# Substitutions in a minibinder against a Cheoctovirus DUF1508 protein

Our target was a DUF1508 domain-containing protein from Cheoctovirus.

Target sequence: MNRPVFYVDQKEDLEKGTFWWTVSASNGQVILTSEMYGRRRDARKAARSFIGNIGDVPVSFRYFNRNREQVEERFSVGMWMSDSREWFA

Starting binder: SSDEQLRKIRRALEELAKEDPDNAPAVTIALAVVRPAKDFDEAMRQFKLYATSPETAPRYRRLYRRVLDRVEQ

Structure prediction before any mutation:
């Protein structure tokens, strides 16, 4: 039972050529909206990096791939284990 | 120092979450915003940038103001 606590959505306006991402709470309220990016991959990379900073809570990441299809990735406890070589508080 | 100032931001956020549990989601996200910042000015700039977006719910915008009030004391 890993219902997302936060939803991170990569968004785009192809007429303007702008891309961004938002963070919403589970109740649908938008917490933050990112700056605008000129490329989809930059918005996606920034969103993924931000998710890494949230910590050990369930997050749903929804973004558009190269074919403009929406994809969802789920993150949960343990995604911080990849950076365990050295730690200082 | 810059490290001490950054710890003040984190401490203020944690205090606000303890005072009102309804702030916990906003505090979690605010901590994620400030975590990569190299110094206090960048942390507050990033926090302000996200907190004042037109789409951001008022309670999260208010969190920025309350943190600012605490760290300027």
């Amino acid at each position: 039972m890993n219902r997302p606590v936060f939803y991170v959505d990569q968004k785009e306006d192809l007429e303007k050529g702008t891309f961004w991402w938002t963070v919403s709470a589970s109740n649908g309220q938008v917490i933050l909206t990112s700056e605008m990016y000129g490329r989809r991959r930059d918005a996606r990379k920034a969103a993924r990096s931000f998710i890494g900073n949230i910590g050990d809570v369930p997050v749903s990441f929804r973004y558009f791939n190269r074919n403009r299809e929406q994809v969802e990735e789920r993150f949960s406890v343990g995604m911080w284990m990849s950076d365990s070589r050295e730690w200082f508080a | 120092s810059s490290d001490e100032q950054l710890r003040k931001i984190r401490r203020a956020l944690e205090e606000l979450a303890k005072e009102d549990p309804d702030n916990a989601p906003a505090v979690t996200i605010a901590l994620a915003v400030v975590r990569p910042a190299k110094d206090f000015d960048e942390a507050m700039r990033q926090f302000k940038l996200y907190a004042t977006s037109p789409e951001t719910a008022p309670r999260y915008r208010r969190l920025y103001r309350r943190v600012l009030d605490r760290v300027e004391q």

Nothing here was measured; every structure and every effect on binding is a prediction.

## A57P

We began by checking A57P in silico, with the starting binder as the reference, and it looked like a major downgrade. A57, in a binder loop, had rested against target Q29 and made a backbone-to-backbone hydrogen bond with target V30. Proline touched V30 but lost that bond. Its ring restricts the backbone and leaves no amide hydrogen to donate, so it probably spoiled the close pairing of the chains. New hydrogen bonds from binder R59 and Y60 to target Q29 did not compensate.

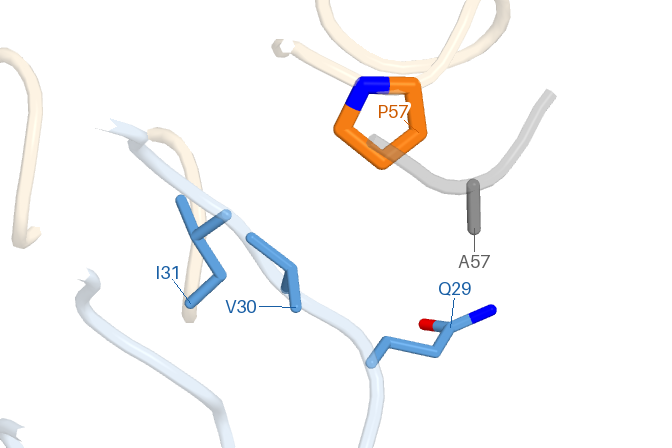
A57P beside target Q29, V30 and I31, with the old side chain in gray, the new one in orange and target residues in blue. Throughout, dashed lines are the polar contacts of just the one model drawn; some don't hold up in repeat predictions, and the text doesn't count them.

## A57F

For A57F, we computed weaker binding to the target. Phenylalanine kept the contact with target Q29 and reached I31, but the backbone bond to V30 disappeared again. This residue does have an amide hydrogen, so its bulk may have held the backbones apart.

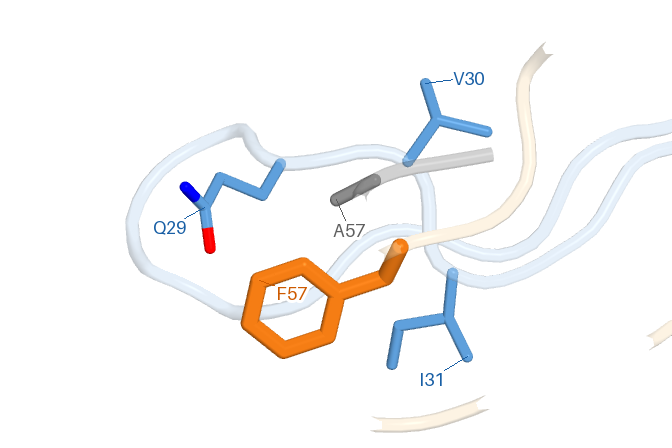
A57F beside target Q29, V30 and I31.

## R35M

Computationally, the R35M mutant compared very unfavorably with the reference. R35, in the binder's second helix, had lain against target N53 and hydrogen-bonded to its backbone. With methionine, no reliable bound arrangement emerged. Methionine is long and flexible too, but lacks arginine's hydrogen-bond donors, which suggests that the polar tip mattered.

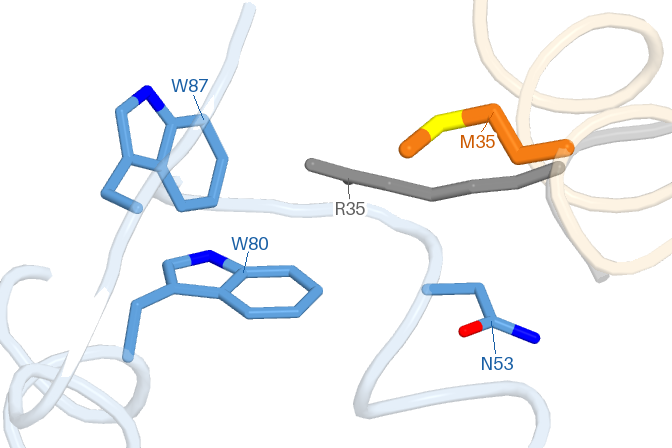
R35M laid onto the earlier design's pose, with target N53, W80 and W87.

## T56D

Next we looked at T56D, and the predicted call was sharply reduced binding. In the binder's loop, T56 had only grazed target V30, I31, L32 and T33, yet with aspartate the binder's placement became uncertain. That stretch is mostly nonpolar, and shielding a charge from water beside it was plausibly costly. We kept the starting binder.

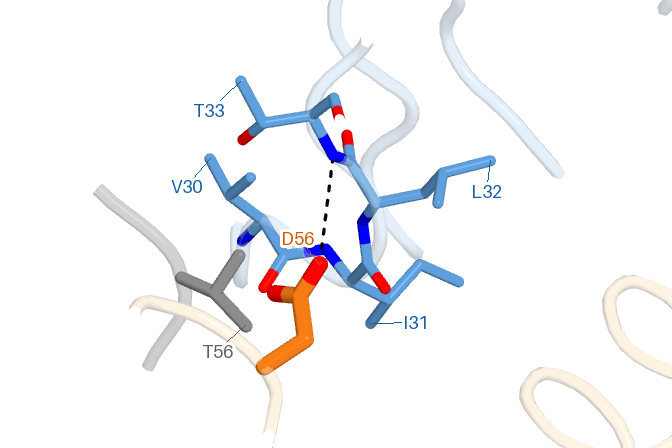
T56D beside target V30, I31, L32 and T33.

## T28I

Against the target, T28I was predicted to perform better than the reference. At this position in the binder's second helix, threonine and isoleucine both sat against target F6, so the local contacts did not explain the gain. Farther away, binder R45 formed a salt bridge with target E35, binder L49 leaned on that same glutamate, and binder E55 paired with target K11. Perhaps the whole binder settled a little differently. This mutant became the reference.

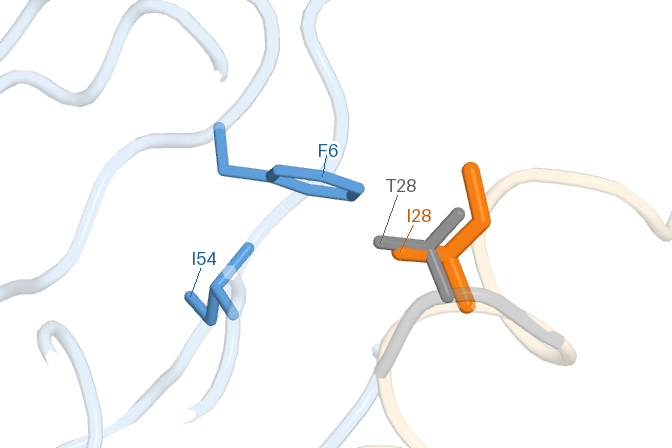
T28I beside target F6 and I54.

## E55Q

So, E55Q versus the new reference: the two were predicted to bind about equally. E55, in the binder's loop, had a salt bridge to target K11 and a hydrogen bond to target W20. Neutral glutamine gave up the bridge, kept the hydrogen bond and lay against W20 and T33. Elsewhere, binder R45 lost its bridge to target E35, while binder Y50 and R59 touched target S34 and Q29, respectively. Apparently both bridges could be traded for other contacts. We kept E55.

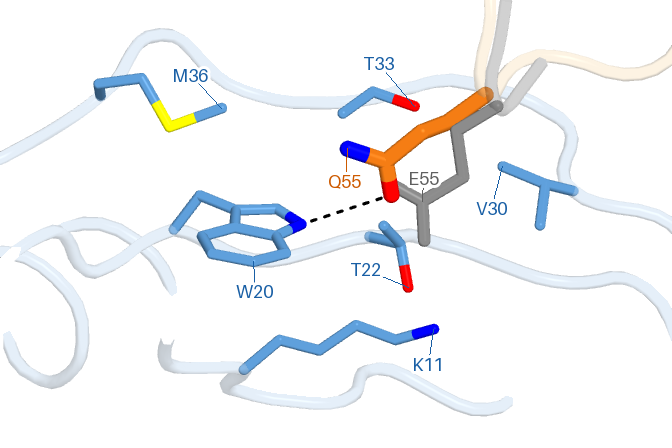
E55Q among target K11, W20, T22, V30, T33 and M36.

## Y50N

Checked in silico, Y50N looked like an upgrade. In the binder's third helix, tyrosine had rested on target L32. Asparagine preserved that contact and added a hydrogen bond to the backbone of target T33. A short amide suits the edge of a strand, where backbone groups can be free to pair, and this may explain the gain.

The neighboring loop also changed partners: binder S53 and T56 gave up their hydrogen bonds to target T33, while binder E55 gained one and touched target T22. The reference now carried T28I and Y50N.

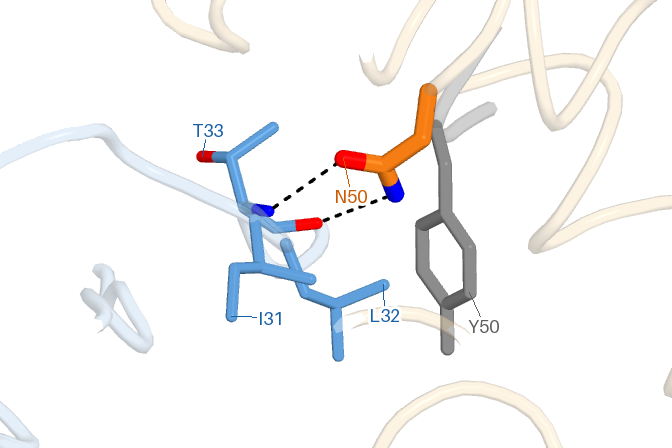
Y50N beside target I31, L32 and T33.

## N50R

At the same position, N50R gave much weaker computed binding. Arginine still touched target L32, but the bond to the T33 backbone was gone. Binder E55 also let go of target T22 and T33, and a new contact between binder T56 and target I31 was no remedy. Arginine can donate hydrogen bonds, but its reach was probably wrong for a site that asparagine fitted. N50 stayed.

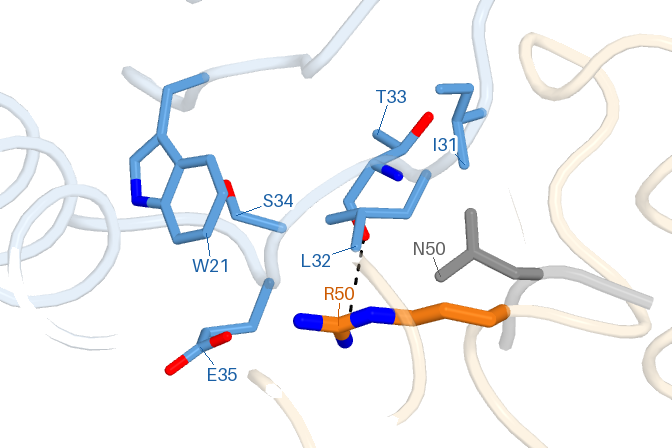
N50R among target W21, I31, L32, T33, S34 and E35.

## T52E

Computationally, the binder carrying T52E bound comparably to the reference. Neither threonine nor glutamate at this spot in the binder's third helix made lasting contact with the target, so the added charge presumably had little to act on. We left it out.

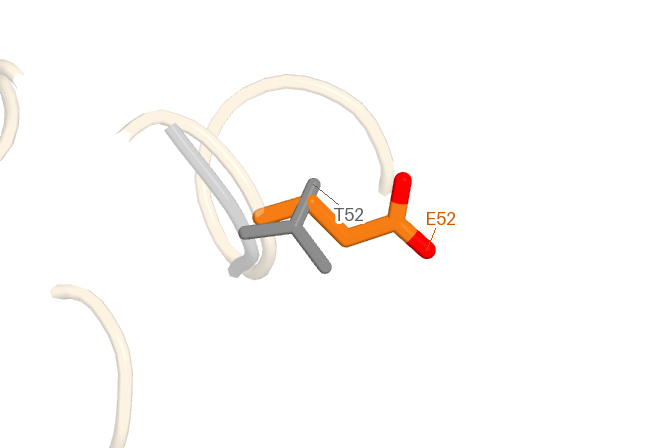
T52E, with no target residue near enough to be drawn.

## A32T

When we looked at A32T, the predicted call was little effect on binding. A32, in the binder's second helix, nestled against target F50, N53 and I54, and threonine kept the same partners. There seemed to be room for a slightly larger side chain, but no reward for it. The reference retained alanine.

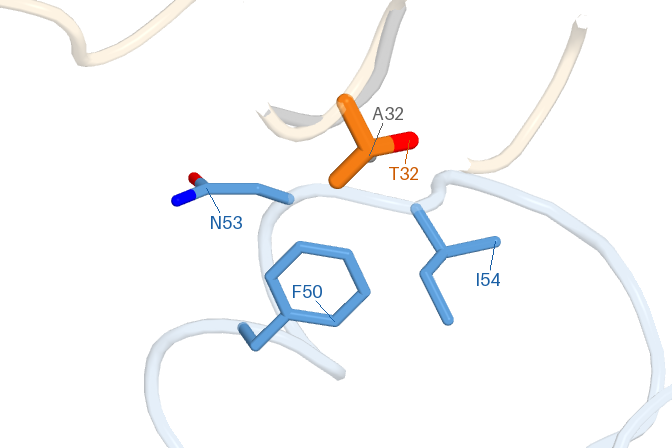
A32T against target F50, N53 and I54.

## R62E

The R62E mutant was predicted to perform on par with the reference. This substitution reversed a charge in the binder's fourth helix, but neither side chain engaged the target consistently, which probably explains the indifference. We kept arginine.

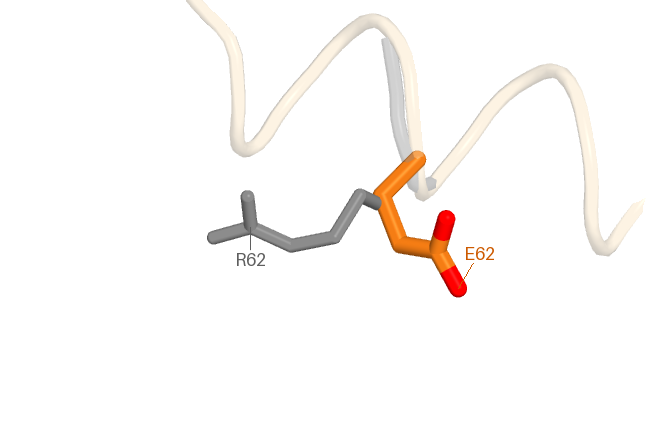
R62E, with no target residue close enough to appear.

## T56V

Then T56V versus the reference: their modelled binding was much the same. Threonine in the binder's loop had brushed target V30, I31 and T33, whereas valine sat more firmly against I31, L32 and T33. Valine has nearly threonine's shape, with a methyl replacing the hydroxyl. Taken with the aspartate result, this suggested that the site accepted small, uncharged side chains, with or without a hydroxyl. T56 remained.

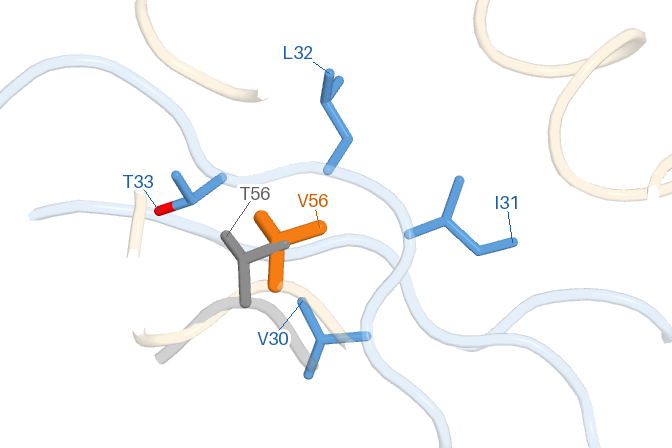
T56V beside target V30, I31, L32 and T33.

## E55R

In silico, E55R looked like a wash. Binder E55 had by now a salt bridge to target K11, hydrogen bonds to W20 and T33, and contact with T22. Arginine surrendered these and instead lay along target W20, T33 and M36. Its long side chain may have recovered in packing what it lost in polar bonds. As with glutamine, the negative charge seemed dispensable, and the reference was unchanged.

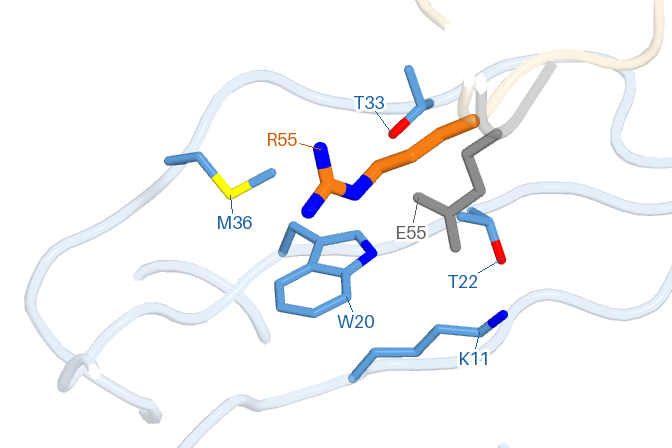
E55R among target K11, W20, T22, T33 and M36.

## R35L

For R35L, we computed far weaker binding. Binder R35 had been hydrogen-bonded to the backbone of target N53, and leucine found no stable partner on the target. Like methionine, it has no side-chain donor, strengthening the inference that this bond helped anchor the second helix. We kept R35.

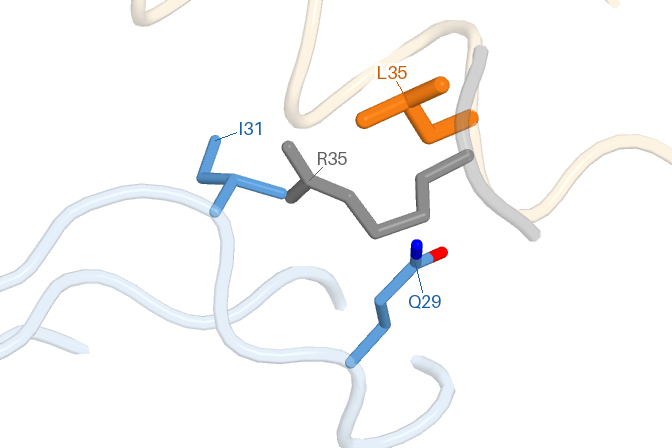
R35L with target Q29 and I31, the old binder laid onto the new pose.

## I29M

Computationally, I29M fared far worse than the reference. I29, in the binder's second helix, had filled a hydrophobic patch formed by target F6, V23, I31, L32, F50 and I54. Methionine held on to none of it. The losses spread: binder A32 left target N53 and I54, and binder V33 left target F50, while binder E14 met target F88 well outside the patch. Both side chains are nonpolar, so isoleucine's compact, branched shape was probably what counted. I29 stayed.

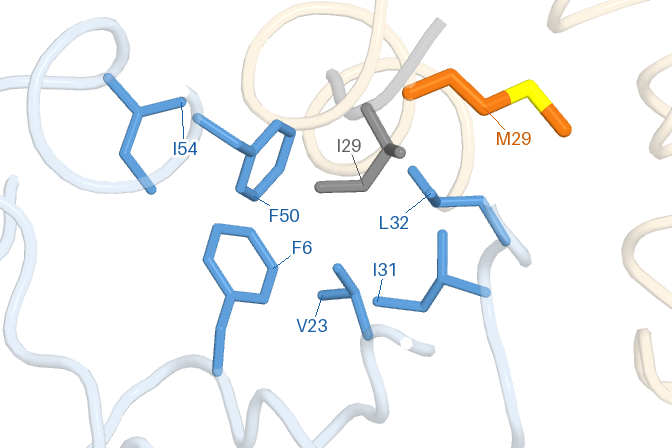
I29M with target F6, V23, I31, L32, F50 and I54.

## A57M

We looked at A57M, and the predicted call was greatly reduced binding. Methionine in the binder's loop touched target V30 and I31, but lost alanine's contact with Q29 and the backbone bond to V30. The binder shifted, bringing its A24 and V27 against target W87. Binder V33 left target L32, binder N50 lost its bond to target T33, and binder E55 parted from target K11. Like proline and phenylalanine, methionine seemed incompatible with the close backbone pairing, so we retained alanine.

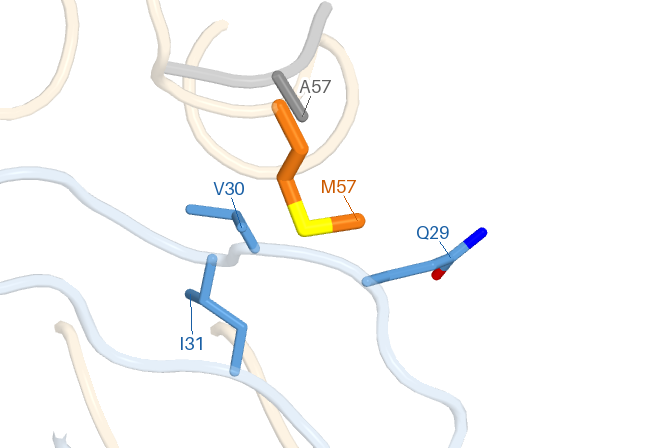
A57M with target Q29, V30 and I31, the old binder laid onto the new pose.

## I28E

Against the target, I28E was predicted to do about as well as the reference. Glutamate in the binder's second helix rested on target F6, as isoleucine had, perhaps through the nonpolar stem of its side chain. That a charged residue served equally well argued against hydrophobicity alone as the reason for isoleucine's advantage over threonine. We kept I28.

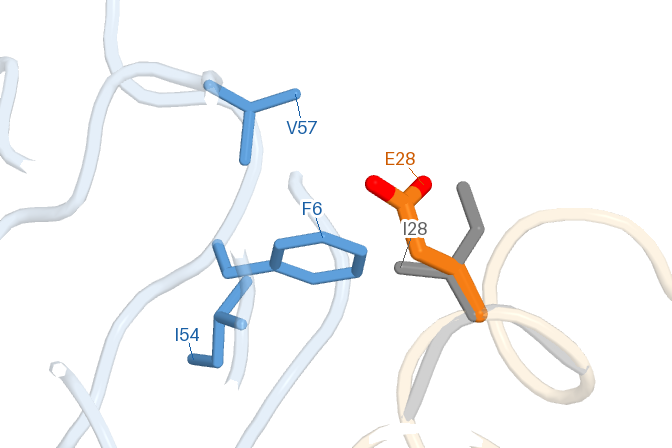
I28E beside target F6, I54 and V57.

## The final design

The best design overall carried T28I and Y50N. It was predicted to bind far better than the starting binder, and its interface was modelled with confidence.

Final binder: SSDEQLRKIRRALEELAKEDPDNAPAVIIALAVVRPAKDFDEAMRQFKLNATSPETAPRYRRLYRRVLDRVEQ

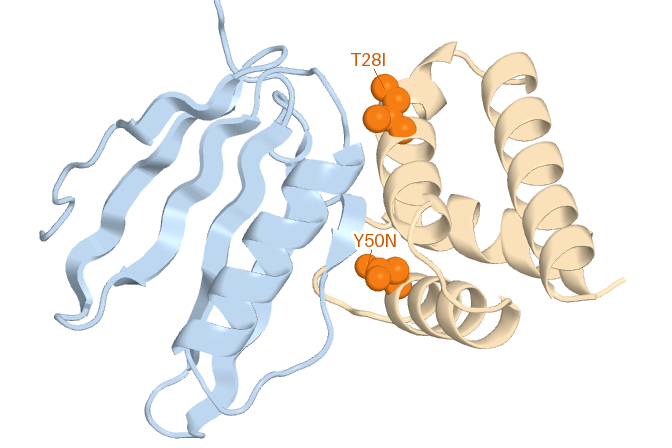
The final complex, with the target in pale blue, the binder in pale orange and the side chains changed by T28I and Y50N as orange spheres.

## What this target wants

The predictions favored a close hydrophobic fit between the binder's second helix and the target patch around F6, L32, F50 and I54. Binder I29 sat at its center, flanked by P25, I28, A32 and V33. Isoleucine was preferred to methionine at 29, while 32 accepted alanine or threonine. At 28, isoleucine and glutamate served alike, with threonine behind for reasons the contacts left unclear.

They also favored hydrogen bonds to the target's backbone: arginine at binder position 35 for target N53, short asparagine at 50 for target T33, and alanine at 57, whose own backbone paired with target V30. Binder Y60 and Y64 added contacts around target I31, though neither was varied.

Binder position 55 accepted the long, polar glutamate, glutamine or arginine, and 56 suited small, uncharged threonine or valine. Charge changes at 52 and 62, away from the interface, made little predicted difference. Besides methionine at 29, the predictions argued for avoiding nonpolar residues at 35, arginine or tyrosine at 50, aspartate at 56, and proline or bulky side chains at 57.